# Designing a minibinder against an antitoxin

Our target was an antitoxin with this sequence: MYDKSLVFEILSQVENSIQITLKRFEVVDDVDYFTNTSIGMEKLDSICMQLIAIGESLKNIDKITNKELLEKYPQIDWKGAKGMRDIISHHYFDIDAKEIYDVCDTKLESLLETIKLIKQEL

We started from this 93-residue minibinder: SKEELIEALREYLEEKGIDEEIIEFAIKIVKQLEDIYAIIAARALGYYFVEAKEKGLDFKEAVKYVEKYLKESDHYKELEELYKLLREYLENQ

A model of the two together, with the target as the first chain:
Amino acid sequence: MYDKSLVFEILSQVENSIQITLKRFEVVDDVDYFTNTSIGMEKLDSICMQLIAIGESLKNIDKITNKELLEKYPQIDWKGAKGMRDIISHHYFDIDAKEIYDVCDTKLESLLETIKLIKQEL
Amino acid sequence: SKEELIEALREYLEEKGIDEEIIEFAIKIVKQLEDIYAIIAARALGYYFVEAKEKGLDFKEAVKYVEKYLKESDHYKELEELYKLLREYLENQ
């Protein structure tokens, strides 16, 4: 038995971080946005910060729930979501902007919907 | 790991010709930060110390340059601890 109130709070933080990330991503037309200007590189870093926070929070949820909660929602690749830090940490000064773009473009909306569902059913 | 991050930051700054004094300062700052913030902070320090060198700025001027960037940035709140450490240095000069 785990602390549902604490898990709900962490899920709310994850939801907020995803929403911030999607908001920041709205101006990003293509991968080159991230690499063409200092403004674009600032945007990349601000998005990466949120992705790292999301992954760490998901790891914390697994720790608190003894990995019994997130596995109930197999529509999300939780290993991938928890591993966001690794995408960034392989080449600290040569981040794979295409991979970050692809995560934002193809993964975050379904993650957001699933986080909301988990909170509703918790 | 943070150790790998610190080595990468050192290697990056050395490759760009940054003075050892600035490199040691940047590493000292990264060591004081929580792991979840350290990566992005190290990237910011790396980029903007290189940019400061290209502008001919000395050590204190370079720290002010990075501090101004963080104050004006969209993600200033995420890097608040880095900002505090830079302000602390500047206030003790």

Let's look at the site. The target's helices offered charged residues, including R24, E42, K43, D45 and R85, beside a nonpolar patch of C48, M49, I52 and I88. A target loop added Y92, F93 and I95. The binder's helix 1 lay against that loop, its helix 3 crossed D45 and M49, and its helix 4 and the following loop met the region around E42.

Every structure and outcome here was computed by a prediction model, and no binding was measured. We'll compare each variant with the baseline, the best design so far, which changed only when a variant beat it. Edits always refer to binder residues.

## 1. I36->W and E78->V

Against the baseline, I36->W with E78->V likely lost on predicted binding. I36, in helix 3, had only grazed target M49 and R85, while loop residue E78 had a salt bridge to target R24, a hydrogen bond to Q50 and contact with M49. Valine cannot make those polar bonds, but the variant had no reliable placement, and we can't blame either edit alone.

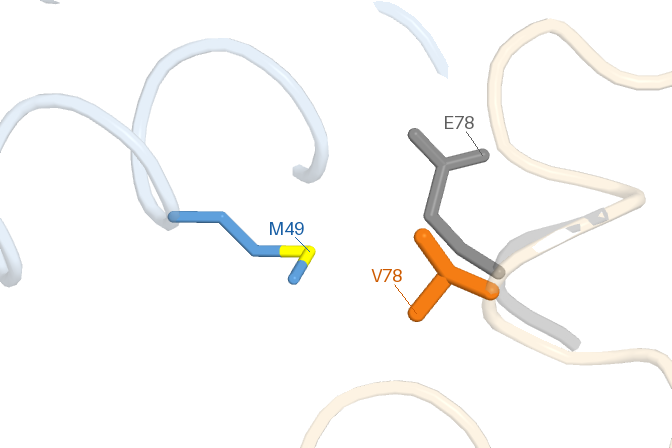
E78->V near target M49, with the old binder laid onto the new pose, the old side chain gray, the new one orange and the target blue. Each close-up shows one of several predicted models, with close polar atoms joined by dashes; some don't hold up in repeat predictions, and the text doesn't count them.

## 2. L5->F

With L5->F in the binder, predicted binding went down. L5, in helix 1, had rested against target Y92. The larger ring may have fitted poorly, though the modelled complex was too uncertain to tell us.

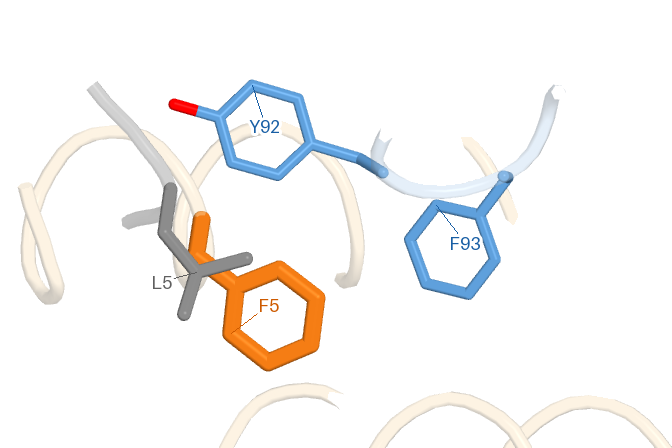
L5->F beside target Y92 and F93.

## 3. L9->F

The model suggested that L9->F left affinity about where it was. Both side chains reached from helix 1 to target F93, so a ring apparently added little, and leucine stayed.

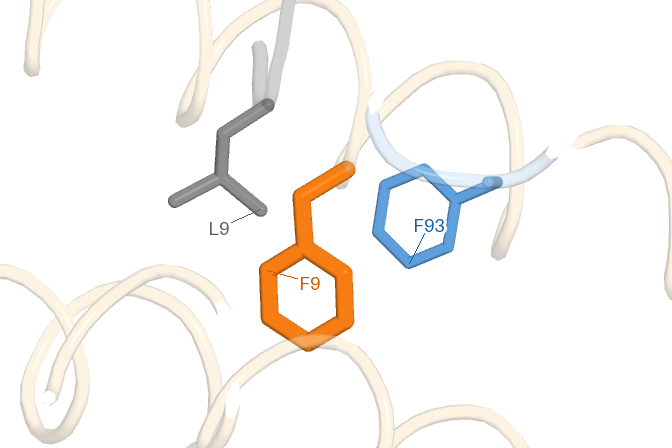
L9->F beside target F93.

## 4. E4->F

E4->F was predicted to lose to the baseline on binding. E4, in helix 1, had just brushed target Y92. The variant could not be placed with confidence, so the contacts don't explain the loss.

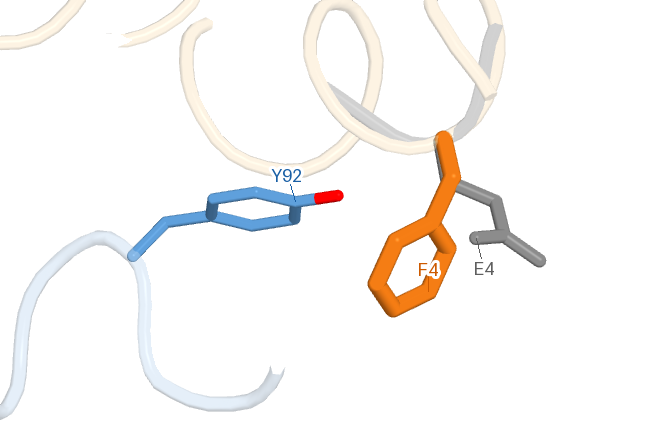
E4->F near target Y92, with the old binder laid onto the new pose.

## 5. Y69->R

With Y69->R, predicted binding went up. In helix 4, tyrosine had leaned against target E42, whereas arginine formed a salt bridge with it. A positive charge plausibly suited that carboxylate better. Binder I36 also gained contact with target I52, and binder S73 with target E42. R69 joined the baseline.

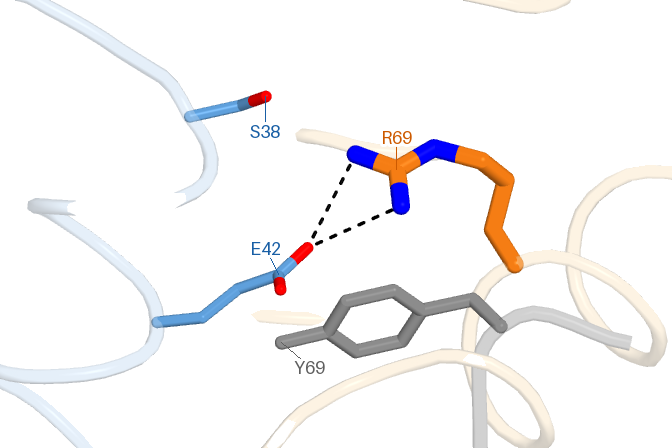
Y69->R with target S38 and E42.

## 6. L9->F

The model suggested that L9->F, now alongside R69, left affinity essentially unchanged. Either residue still met target F93. Elsewhere, binder Y47 traded target F93 for E42 and D45, with no evident net benefit. The baseline kept L9.

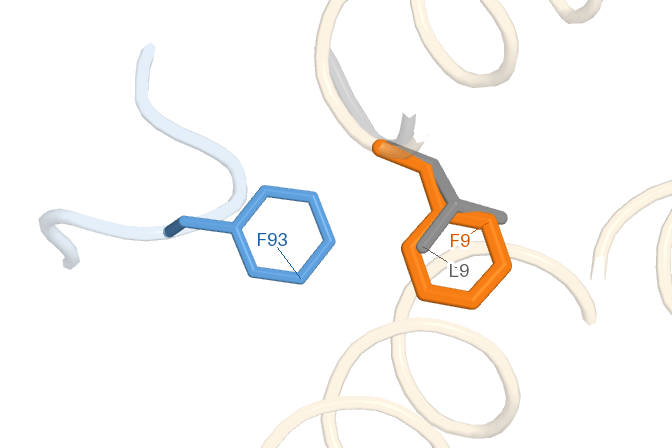
L9->F next to target F93.

## 7. I40->N

Against the baseline, I40->N lost heavily on predicted binding. I40, in helix 3, had sat against target D45 and M49, and the variant had no trustworthy pose. We can infer that a polar amide was costly to bury beside the target's nonpolar patch.

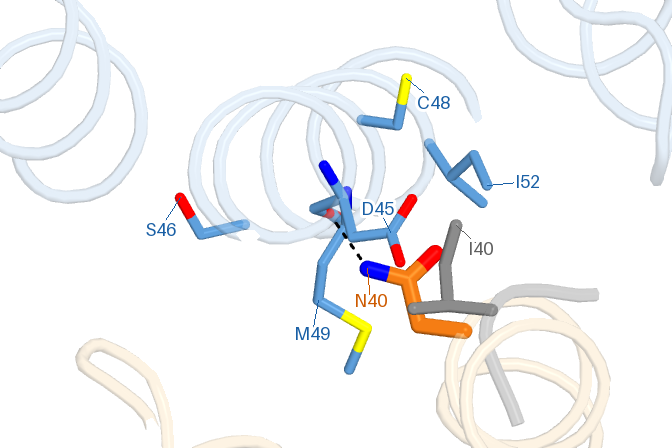
I40->N among target D45, S46, C48, M49 and I52.

## 8. I40->F

With I40->F, predicted binding rose sharply. Phenylalanine kept target D45 and M49 and also reached C48, I52, I88 and I95, probably filling hydrophobic space that isoleucine had left open. Binder S1 and E4 gained hydrogen bonds to target Y92, while binder Y37 lost touch with target M49. F40 was carried forward.

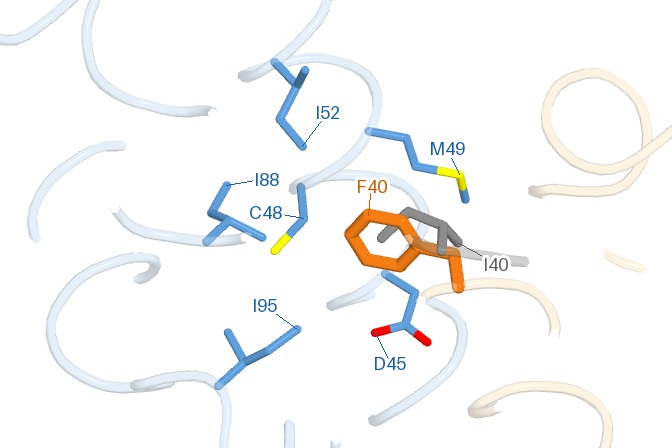
I40->F among target D45, C48, M49, I52, I88 and I95.

## 9. Y37->K

The model suggested that Y37->K left affinity higher than before. Neither side chain at this helix 3 position made a lasting target contact, and binder I36 lost its contact with target S89. The contacts don't account for the gain, but K37 entered the baseline.

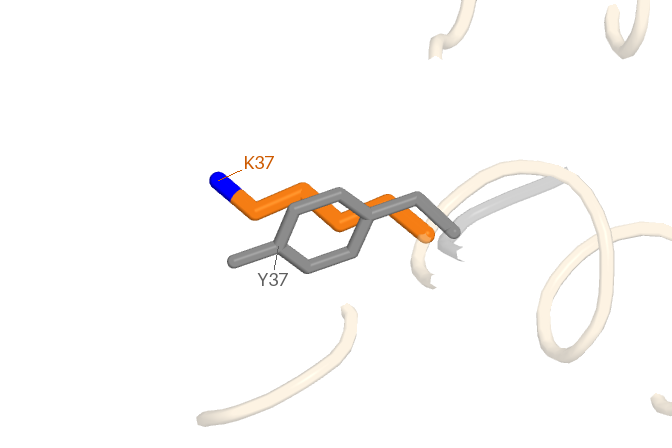
Y37->K, with no target residue close enough to draw.

## 10. D74->N

Against the baseline, D74->N likely lost on modelled binding. Loop residue D74 had formed a salt bridge with target K43, whereas asparagine made a backbone hydrogen bond to target E42. Losing the charge probably mattered, although other contacts went too, including binder E4's hydrogen bond to target Y92.

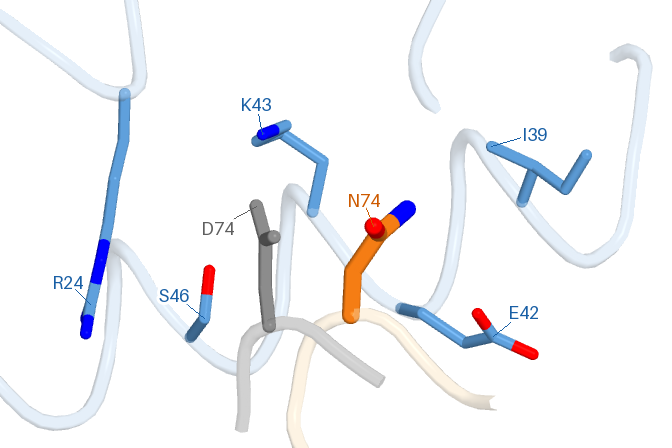
D74->N with target R24, I39, E42, K43 and S46.

## 11. F40->Y

With F40->Y, predicted binding fell steeply. Tyrosine retained most of the ring's neighbours but lost target I88, and binder E4 lost its hydrogen bond to target Y92. Notice that we added only a hydroxyl. It may have been hard to fit, or to strip of water, in this largely nonpolar pocket.

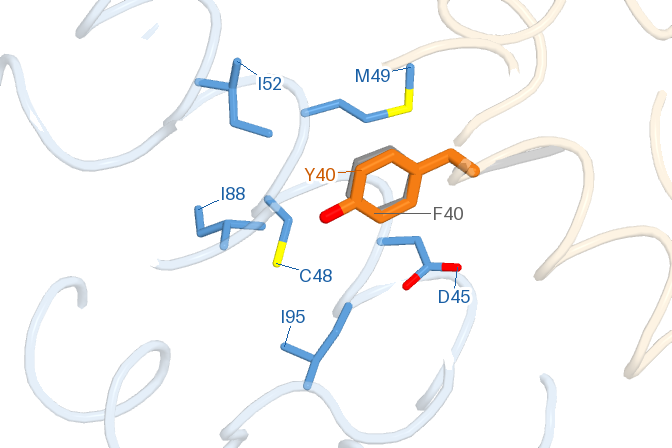
F40->Y among target D45, C48, M49, I52, I88 and I95.

## 12. Y48->F

The model suggested that Y48->F left affinity lower than before. This helix 3 ring still touched target E42 but no longer hydrogen-bonded to it, and binder S73 lost contact with E42. Here a hydroxyl seemed useful, presumably because it had a carboxylate partner.

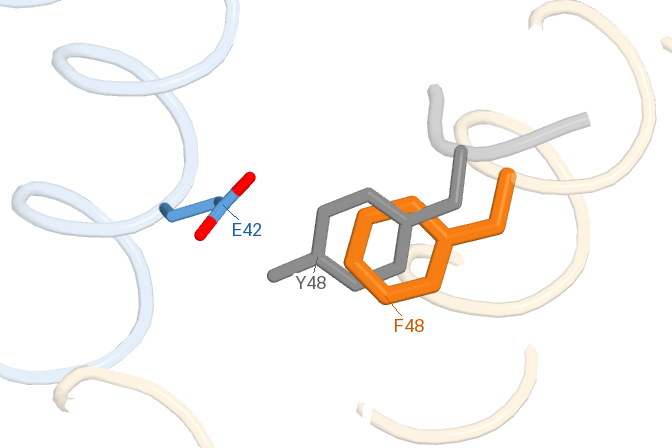
Y48->F beside target E42.

## 13. R43->K and R69->L

Together, R43->K and R69->L lost to the baseline by a wide margin on predicted binding. In helix 3, lysine preserved the salt bridge to target D45 and the hydrogen bond to the Y92 backbone, but lost I95. Leucine at binder position 69 gave up the bonds to target E42 and S38, and binder S1 and E4 let go of target Y92. Either edit, or both, could have been responsible.

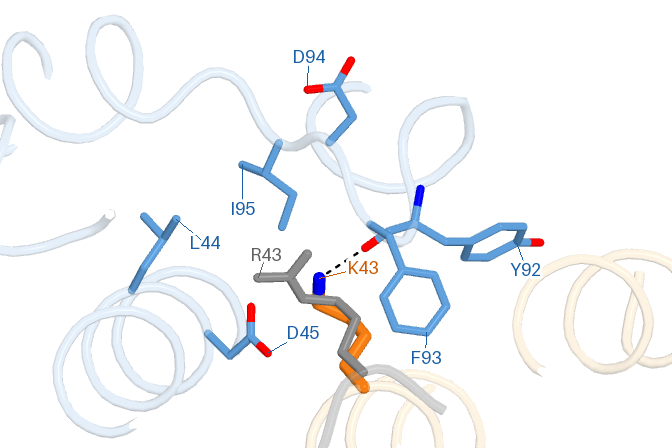
R43->K with target L44, D45, Y92, F93, D94 and I95.

## 14. D74->E and H75->L

With D74->E and H75->L in the binder's loop, predicted binding went up. The longer glutamate kept the salt bridge to target K43, added one to R24 and hydrogen-bonded to S46, while binder E78 gave up its own bridge to R24. Leucine lay against target E42, D45 and S46, where histidine had met E42, S46 and M49. The acid's extra reach is a tempting explanation, but neither edit was tried alone. Both joined the baseline.

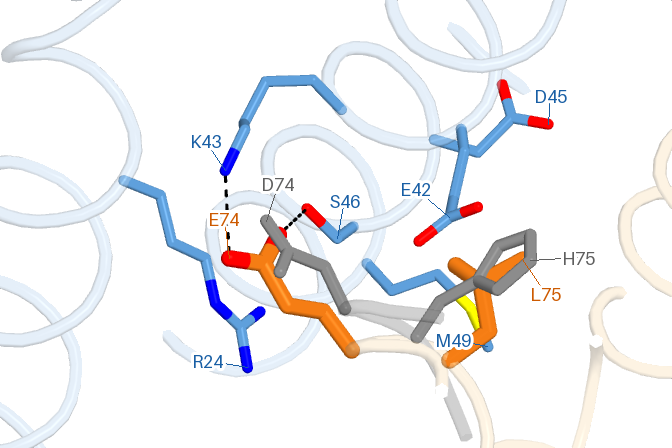
D74->E and H75->L with target R24, E42, K43, D45, S46 and M49.

## 15. E4->D and R43->M

The model suggested that E4->D with R43->M left affinity far lower. The shorter aspartate scarcely reached target Y92 and lost the hydrogen bond to it. Methionine kept arginine's neighbours but could bond to neither target D45 nor the Y92 backbone. Leaving D45 covered without that countercharge may have been costly, though we can't separate the edits.

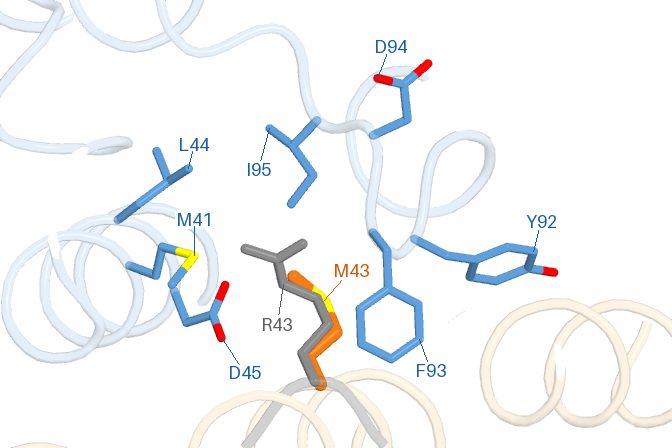
R43->M with target M41, L44, D45, Y92, F93, D94 and I95.

## 16. F40->W and R69->H

Against the baseline, F40->W with R69->H likely lost on computed binding. Tryptophan touched the same target residues as phenylalanine, while histidine dropped the salt bridge to target E42. Binder D35 also lost its bridge to target R85. The cause could have been the missing charge, the bulkier ring or both.

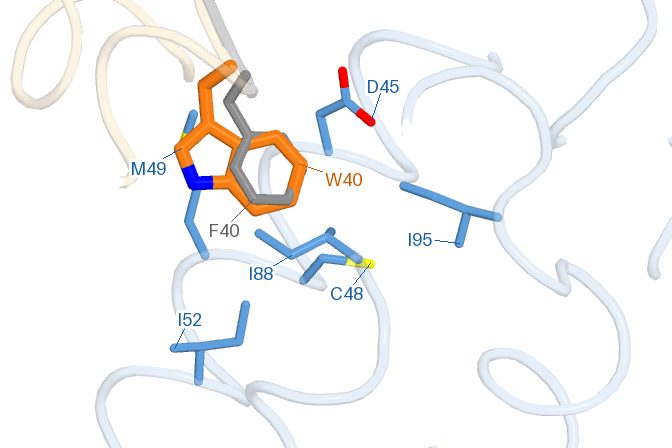
F40->W among target D45, C48, M49, I52, I88 and I95.

## 17. A8->V

With A8->V, predicted binding more or less stayed put. Alanine in helix 1 had touched target Y92 and F93, and valine touched only F93. The extra bulk apparently bought nothing, so A8 remained.

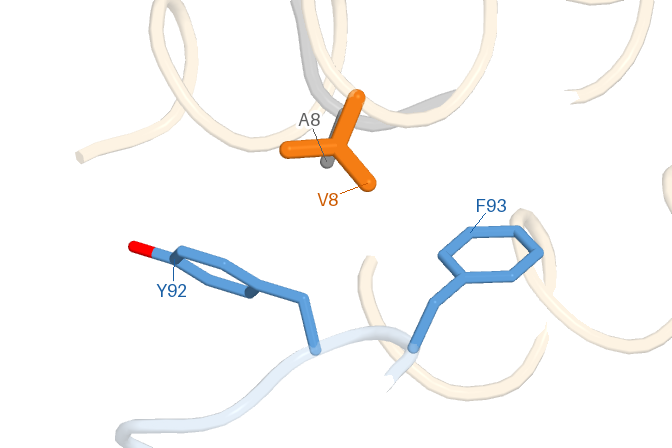
A8->V beside target Y92 and F93.

## 18. E4->F

The model suggested that E4->F left this baseline's affinity about where it was. The ring lay against target Y92 without glutamate's hydrogen bond, and binder R43 switched its hydrogen bond from the backbone of target Y92 to that of F93. E4 stayed. Recall that this edit hurt the starting design, so its effect seemed to depend on the rest of the binder.

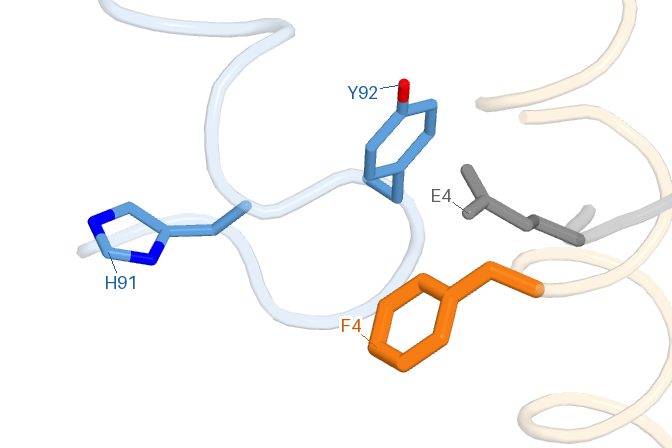
E4->F beside target H91 and Y92.

## What this target wants from a binder

The best design overall was variant 14: SKEELIEALREYLEEKGIDEEIIEFAIKIVKQLEDIKAIFAARALGYYFVEAKEKGLDFKEAVKYVEKRLKESELYKELEELYKLLREYLENQ

It carried Y37->K, I40->F, Y69->R, D74->E and H75->L. Its interface was modelled with confidence, and its predicted binding was far better than the starting design's.

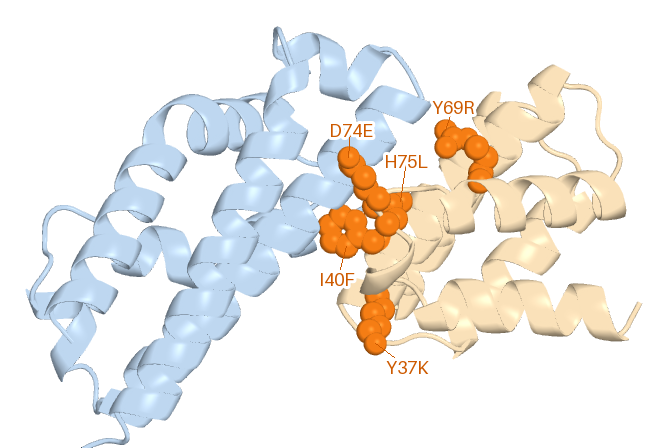
The final complex, with the target pale blue, the binder pale orange and side chains that differ from the start as orange spheres.

So what should we take away? At the centre, the predictions favored phenylalanine at binder position 40, against target C48, M49, I52, I88 and I95. The smaller isoleucine and the more polar asparagine and tyrosine all did far worse.

Around that core, they favored partners for the target's charges: binder R69 and the Y48 hydroxyl for target E42, and an acid at binder position 74 for target K43, best as E74 alongside L75, where it also reached target R24. Binder R43 tied target D45 to the Y92 backbone and looked worth keeping, although it was only changed in paired edits. Binder K37 was favored without a clear structural reason.

In helix 1, binder L5, A8, L9 and Y12 covered target Y92 and F93, and the larger side chains tried in that helix tied or lost. The predictions therefore favored leaving that face alone, keeping polar groups out of the central pocket, and preserving the salt bridges and hydrogen bonds around its rim.